The target is an anti-sigma factor antagonist from Cyanobacteriota: MEFRNFNQPIVLQPHNCLDSQAGSLLQKQLAEIVPDRHKLWVIDMAAVDFIDSSGICALVGGLNAARHRGCRLVICNLSATVRLIFEITQLDQLFEIFDSFEQVISTETPALVA

The starting design is a 72-residue minibinder: PRKTLLDVSDEKIREFFDKLLKRFEPKIRRRARLAEAAESPEERERIRRRYADEEFAKVREEYERFLEENAQ

Structure prediction before any mutation:
Amino acid sequence: MEFRNFNQPIVLQPHNCLDSQAGSLLQKQLAEIVPDRHKLWVIDMAAVDFIDSSGICALVGGLNAARHRGCRLVICNLSATVRLIFEITQLDQLFEIFDSFEQVISTETPALVA
Amino acid sequence: PRKTLLDVSDEKIREFFDKLLKRFEPKIRRRARLAEAAESPEERERIRRRYADEEFAKVREEYERFLEENAQ
């Protein structure tokens, strides 16, 4: 495989509660992404067991930032608790959500399979 | 064009969802515990969806009104 300017996914993994502090960190990490190299932003929620209103702001802000930079933001690995929160808050209507990171990859990067 | 949370300020988002999550947090935790205790994936999904219809319909109306009043 030759090295080129590939669209490589970047994966961020918040932990515990996605609250004001974790949300601020997430937004800082997203702001540091180089969009020419990372057109796919993945928020892996496997280690998150709860989200509050500040965390919701951070995710919405992240989606806004991705759209302004021509990038795609997706979410995967929602726990049962957080998925129910997404359904109640209508976030499941706003975000692209996958059951697993493998599912994200299988739909995004066919060139890596060869 | 349809209004979304992308058209709402962070302050308004936080204010609305603080109230919403506080109101539903006990039910959310109860439903998550029941779903985790389910004996099959089908039962888990059924528990998750069974409690959604009436409560979520009310929240959906509140959410749409919130977007109409606060989206730019």

The site is largely helical. Target V60, L63 and L94 meet the binder's N-terminal loop, target S53, I56 and C57 face its first helix, and the target stretch from A80 to Q90 meets both binder helices. All structures and outcomes here come from computation, and no affinity has been measured. Each candidate carries substitutions in the binder and is compared with the reference, the best design so far.

## Candidate 1

The substitutions are R to Y at position 31 and Y to Q at position 63. In the starting design, R31 touches target L84 and Y63 touches target Q90. Predicted affinity increases, and both substitutions enter the reference.

Y31 spreads over target A80, T81 and L84, while Q63 keeps target Q90 and hydrogen-bonds to the backbone of T89. Either the ring's broader coverage or the new bond could account for the gain.

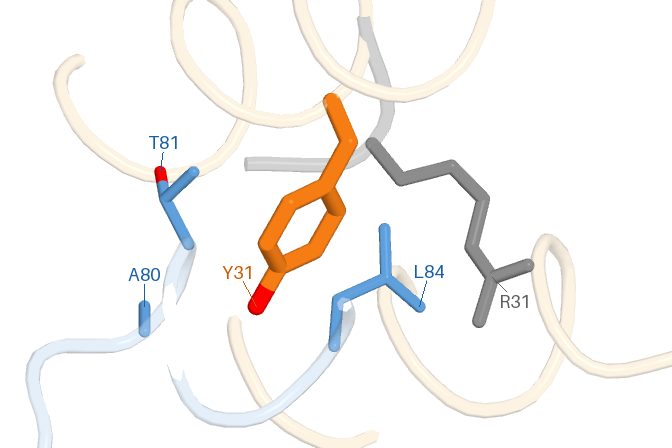
R to Y at position 31 beside target A80, T81 and L84, with the old side chain gray, the new one orange and target residues blue. In every panel, a dashed line is a polar contact in that particular model; the description keeps to bonds found in a majority of the models.

## Candidate 2

L to Y at position 21 accompanies V to F at position 59. L21 lies against target D52, and V59 grazes target I88. Predicted binding is weaker.

Y21 hydrogen-bonds to the backbone of target I51, and F59 reaches target I88 and T89. However, binder I13, F24 and Q63 lose contacts, suggesting that the larger rings fit at a cost elsewhere.

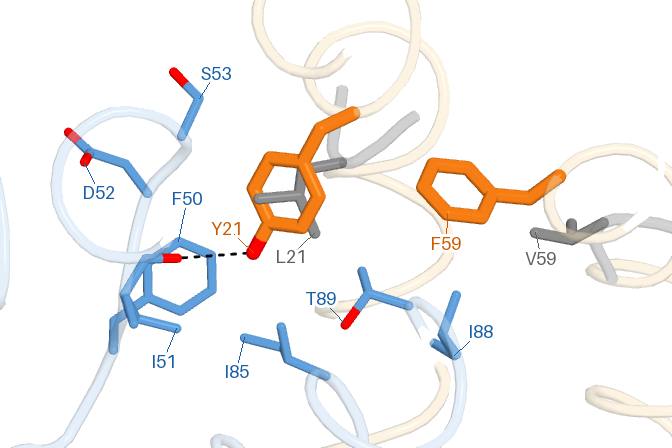
L to Y at position 21 and V to F at position 59, near target I51, D52, I88 and T89.

## Candidate 3

This candidate has F to D at position 24 and Y to R at position 31. F24 rests on target I88, and Y31 covers target A80, T81 and L84. Computed binding goes down.

D24 finds no lasting partner, and R31 only brushes target L84. Both changes trade a ring for a charged side chain, probably a poorer match for this mostly nonpolar surface.

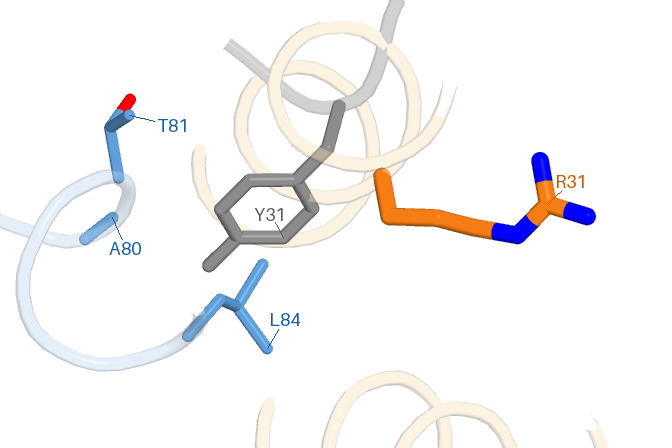
Y to R at position 31, with target A80, T81 and L84.

## Candidate 4

L to D at position 6 is paired with F to V at position 17. In the loop, L6 touches target L63, N64, R67 and L94, and its backbone hydrogen-bonds to that asparagine. F17 meets target S53, I56 and T89. The pair is predicted to be severely damaging.

D6 holds only a salt bridge to target R67, and V17 reaches only target I56. A charge pair apparently cannot replace so much nonpolar packing.

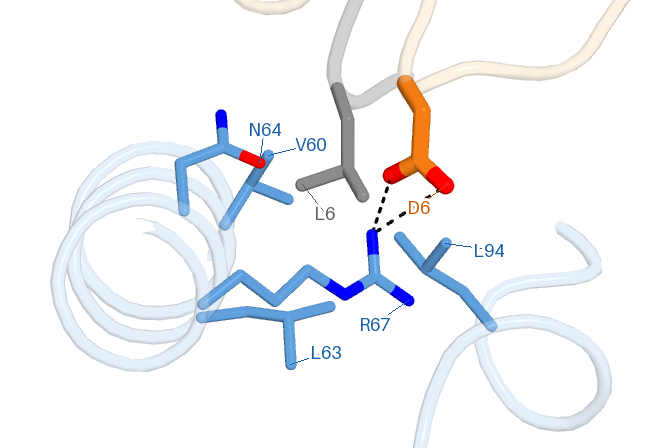
L to D at position 6, with target L63, N64, R67 and L94.

## Candidate 5

Here the changes are L to E at position 6 and A to T at position 35. L6 sits among target L63, N64, R67 and L94, while A35 just reaches target A80. Predicted affinity decreases.

E6 keeps the backbone hydrogen bond and forms a salt bridge with target R67, but leaves L94. T35 settles on target A80, which binder R44 releases. The likely cost is a carboxylate in a partly hydrophobic recess, although the threonine may contribute.

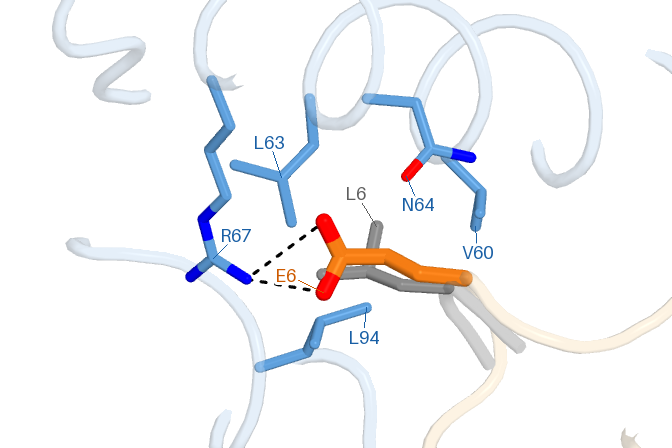
L to E at position 6, among target L63, N64, R67 and L94.

## Candidate 6

The first helix receives F to I at position 17 and L to I at position 21. F17 contacts target S53, I56 and T89, and L21 contacts target D52. Computed binding goes down sharply.

Both isoleucines keep those partners, so the contacts do not explain the result. Their branching close to the backbone may fit the surface or the helix less well.

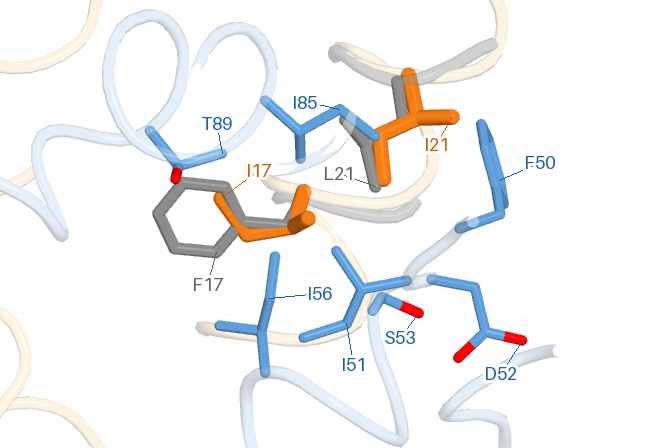
F to I at position 17 and L to I at position 21, facing target D52, S53, I56 and T89.

## Candidate 7

L to N at position 20 comes with L to T at position 21. L20 leans on target I88 and T89, and L21 on target D52. Predicted binding is much weaker.

Neither new residue maintains contact with the target, and binder F24 also loses target I88. More polar side chains here probably leave the middle of the helix poorly anchored.

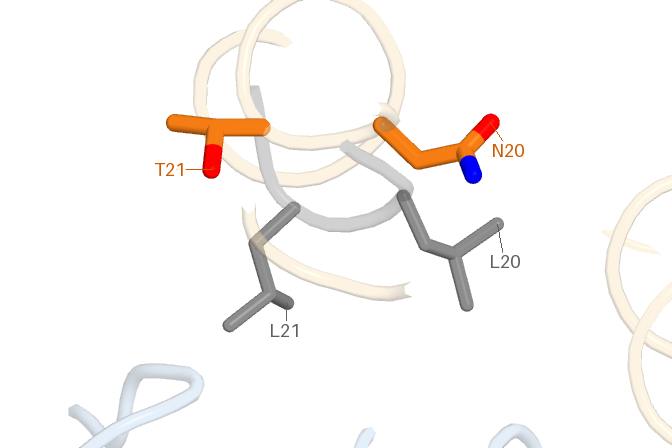
L to N at position 20 and L to T at position 21, with the old binder overlaid on the new pose and no target residue near enough to draw.

## Candidate 8

The substitutions are L to F at position 21 and I to Y at position 28. L21 adjoins target D52, and I28 touches target I85 and I88. Together they are predicted to be damaging.

F21 adds target I56 and I85, while Y28 gains target F50 and T81 but leaves I88. Binder Q63 also loses its packing against target Q90. These losses may outweigh the rings' wider reach.

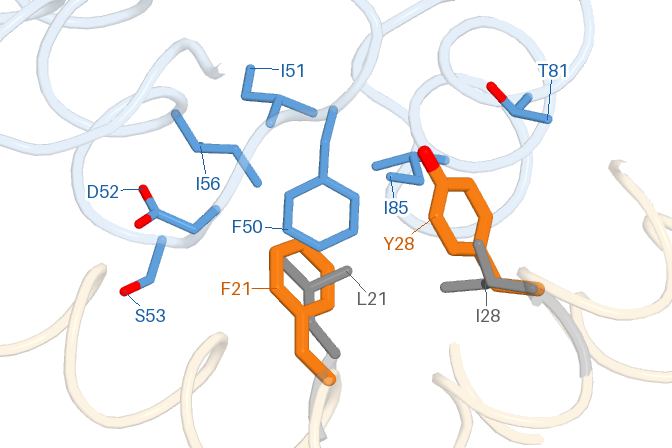
L to F at position 21 and I to Y at position 28, near target F50, D52, I56, T81 and I85.

## Candidate 9

Y to I at position 31 is combined with R to K at position 48. Y31 spans target A80, T81 and L84. On the second helix, R48 forms a salt bridge with target E87 and touches the like-charged target R83. Predicted affinity decreases.

K48 preserves the bridge and clears target R83, but I31 retains only target L84. Reduced coverage at position 31 seems the likelier cause.

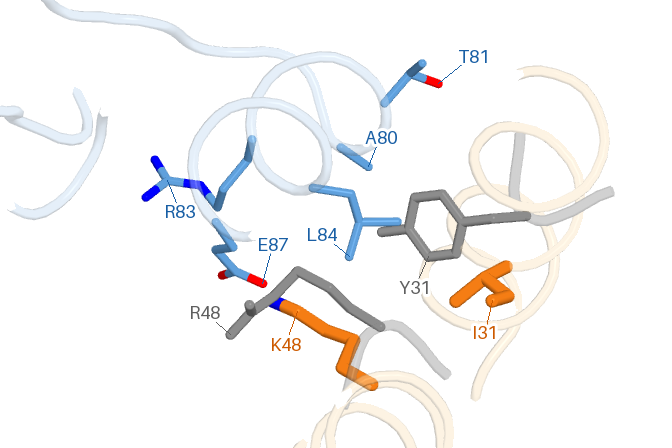
Y to I at position 31 and R to K at position 48, with target A80, T81, R83, L84 and E87.

## Candidate 10

This candidate carries L to D at position 5 and L to E at position 21. L5 lies on target V60 and L94, and L21 on target D52. Computed binding goes down steeply.

The binder can no longer be placed reliably, so its new contacts are unknown. Plausibly, D5 is unsuited to a hydrophobic patch and E21 repels target D52.

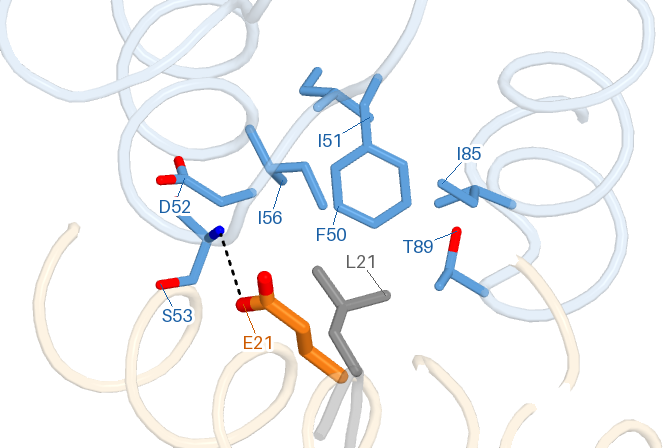
L to E at position 21, with target F50, D52 and I85.

## Candidate 11

R to K at position 14 joins R to K at position 44. R14 touches target S53 and C57, and R44 touches target A80. The pair is predicted to be tolerated, with little change, and the reference stays.

K14 keeps both partners and adds target S54, while K44 has no persistent contact. A long basic side chain appears sufficient at position 14, and the contact from position 44 looks dispensable.

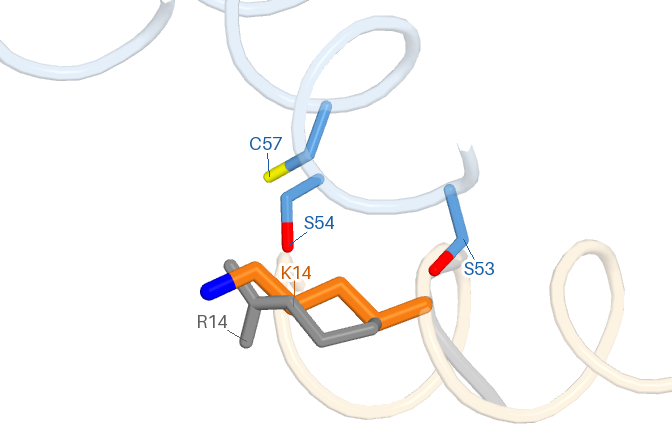
R to K at position 14, beside target S53, S54 and C57.

## Candidate 12

The changes are R to A at position 14 and Y to W at position 31. R14 runs along target S53 and C57, and Y31 along target A80, T81 and L84. Predicted binding is weaker.

A14 scarcely reaches its partners, and W31 misses target T81. The alanine may be too short, the tryptophan the wrong shape, or both.

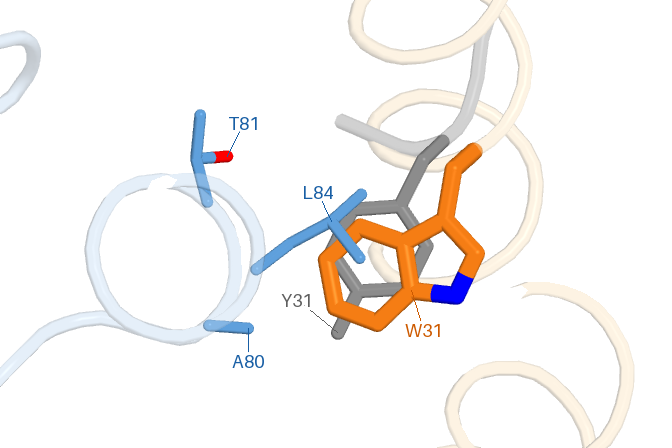
Y to W at position 31, against target A80, T81 and L84.

## Candidate 13

R to K at position 14 now accompanies Y to R at position 31. The original arginine meets target S53 and C57, and the tyrosine meets target A80, T81 and L84. The combination is predicted to be damaging.

K14 again adds target S54, whereas R31 keeps only target L84. Because K14 is tolerated in candidate 11, losing the tyrosine is the probable cause.

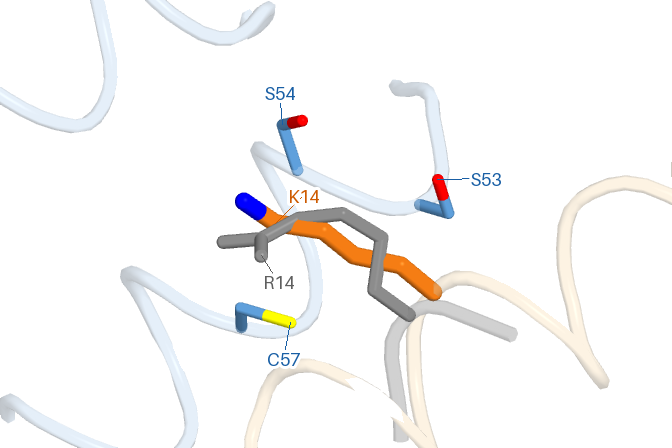
R to K at position 14, with target S53, S54 and C57.

## Candidate 14

I to W at position 13 is paired with A to L at position 32. I13 contacts target C57 and V60, and A32 contacts target T81. Predicted affinity decreases greatly.

W13 has no stable partner. L32 still touches target T81, but neighboring Y31 loses target A80 and T81, and binder L5 loses target V60. Extra bulk at either position may stop the helix from seating closely.

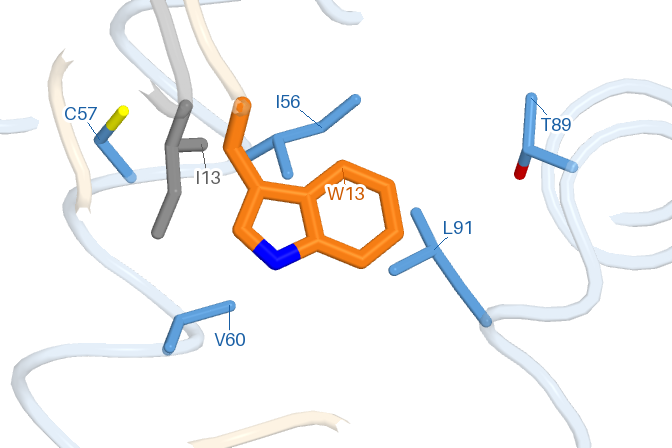
I to W at position 13, near target I56, C57 and V60.

## Candidate 15

A to G at position 32 comes with Q to F at position 63. A32 touches target T81, while Q63 touches target Q90 and hydrogen-bonds to the backbone of T89. Predicted binding is much stronger, and this candidate becomes the reference.

F63 lies against target T89 and Q90 without the hydrogen bond, and G32 skims target A80 and T81. The loop contacts also shift, with binder T4 meeting target L94 and binder L5 moving to target L91. The ring may add useful packing, and glycine may let the helix settle differently, but their effects cannot be separated.

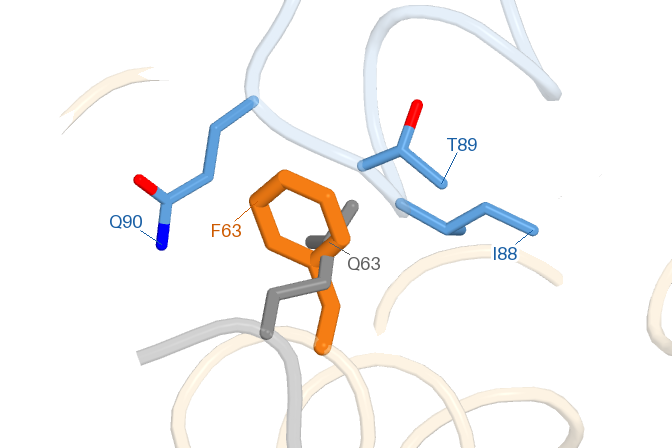
Q to F at position 63, beside target I88, T89 and Q90.

## Candidate 16

The substitutions are L to F at position 21 and E to R at position 64. In the new reference, L21 touches target F50 and D52, and E64 hydrogen-bonds to target Q90. Computed binding is essentially unchanged, and neither substitution is kept.

F21 adds target I51 and I85, while R64 makes no lasting contact. The gain and loss may cancel, or both may be minor.

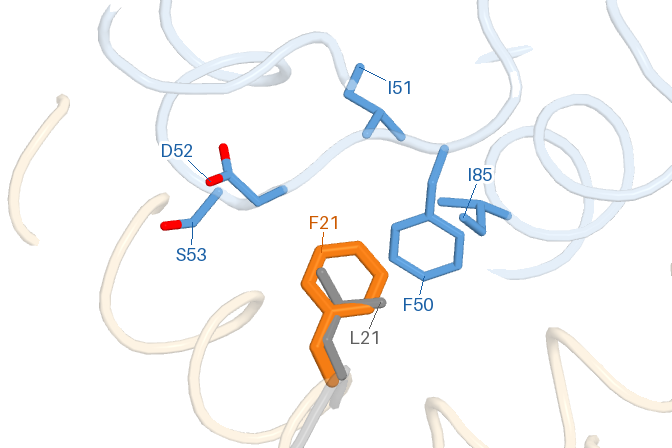
L to F at position 21, among target F50, I51, D52 and I85.

## The resulting design

Candidate 15 is the best overall, with a confidently modelled interface and much stronger predicted binding than the start. Its net changes are R to Y at position 31, A to G at position 32 and Y to F at position 63.

Its sequence is: PRKTLLDVSDEKIREFFDKLLKRFEPKIRRYGRLAEAAESPEERERIRRRYADEEFAKVREEFERFLEENAQ

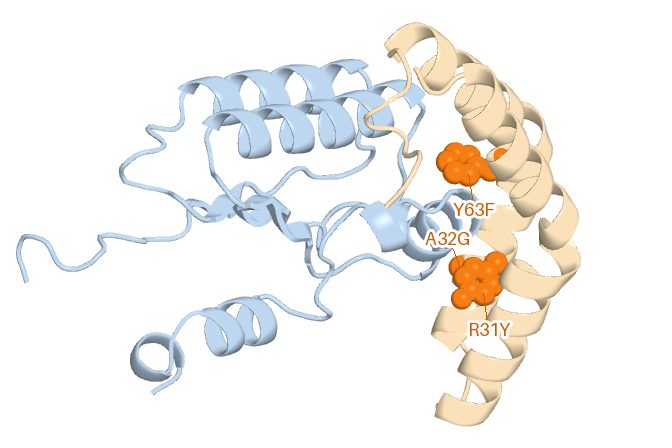
The whole final complex, with the target pale blue, the binder pale orange and side chains that differ from the start as orange spheres.

The predictions favor a closely fitted, mostly nonpolar binder face, although paired substitutions make each position's role an inference. Leucines at positions 5 and 6 suit the patch around target V60, L63 and L94. On the first helix, the favored set is I13, F17, L20, L21, F24 and I28, with phenylalanine tolerated at position 21 in one pairing. Position 14 accepts arginine or lysine, and designs with tyrosine at 31 outrank those with arginine, isoleucine or tryptophan. Glycine at 32 and phenylalanine at 63 are favored together. Binder F56 and V59 cover target I88, flanked by salt bridges from binder R48 and R60 to target E87.

The predictions argue against acidic or small polar residues at the hydrophobic positions, branching near the backbone at 17 and 21, and added bulk at 13 and 32. A new hydrogen bond, salt bridge or larger ring tends not to pay when it displaces existing nonpolar packing.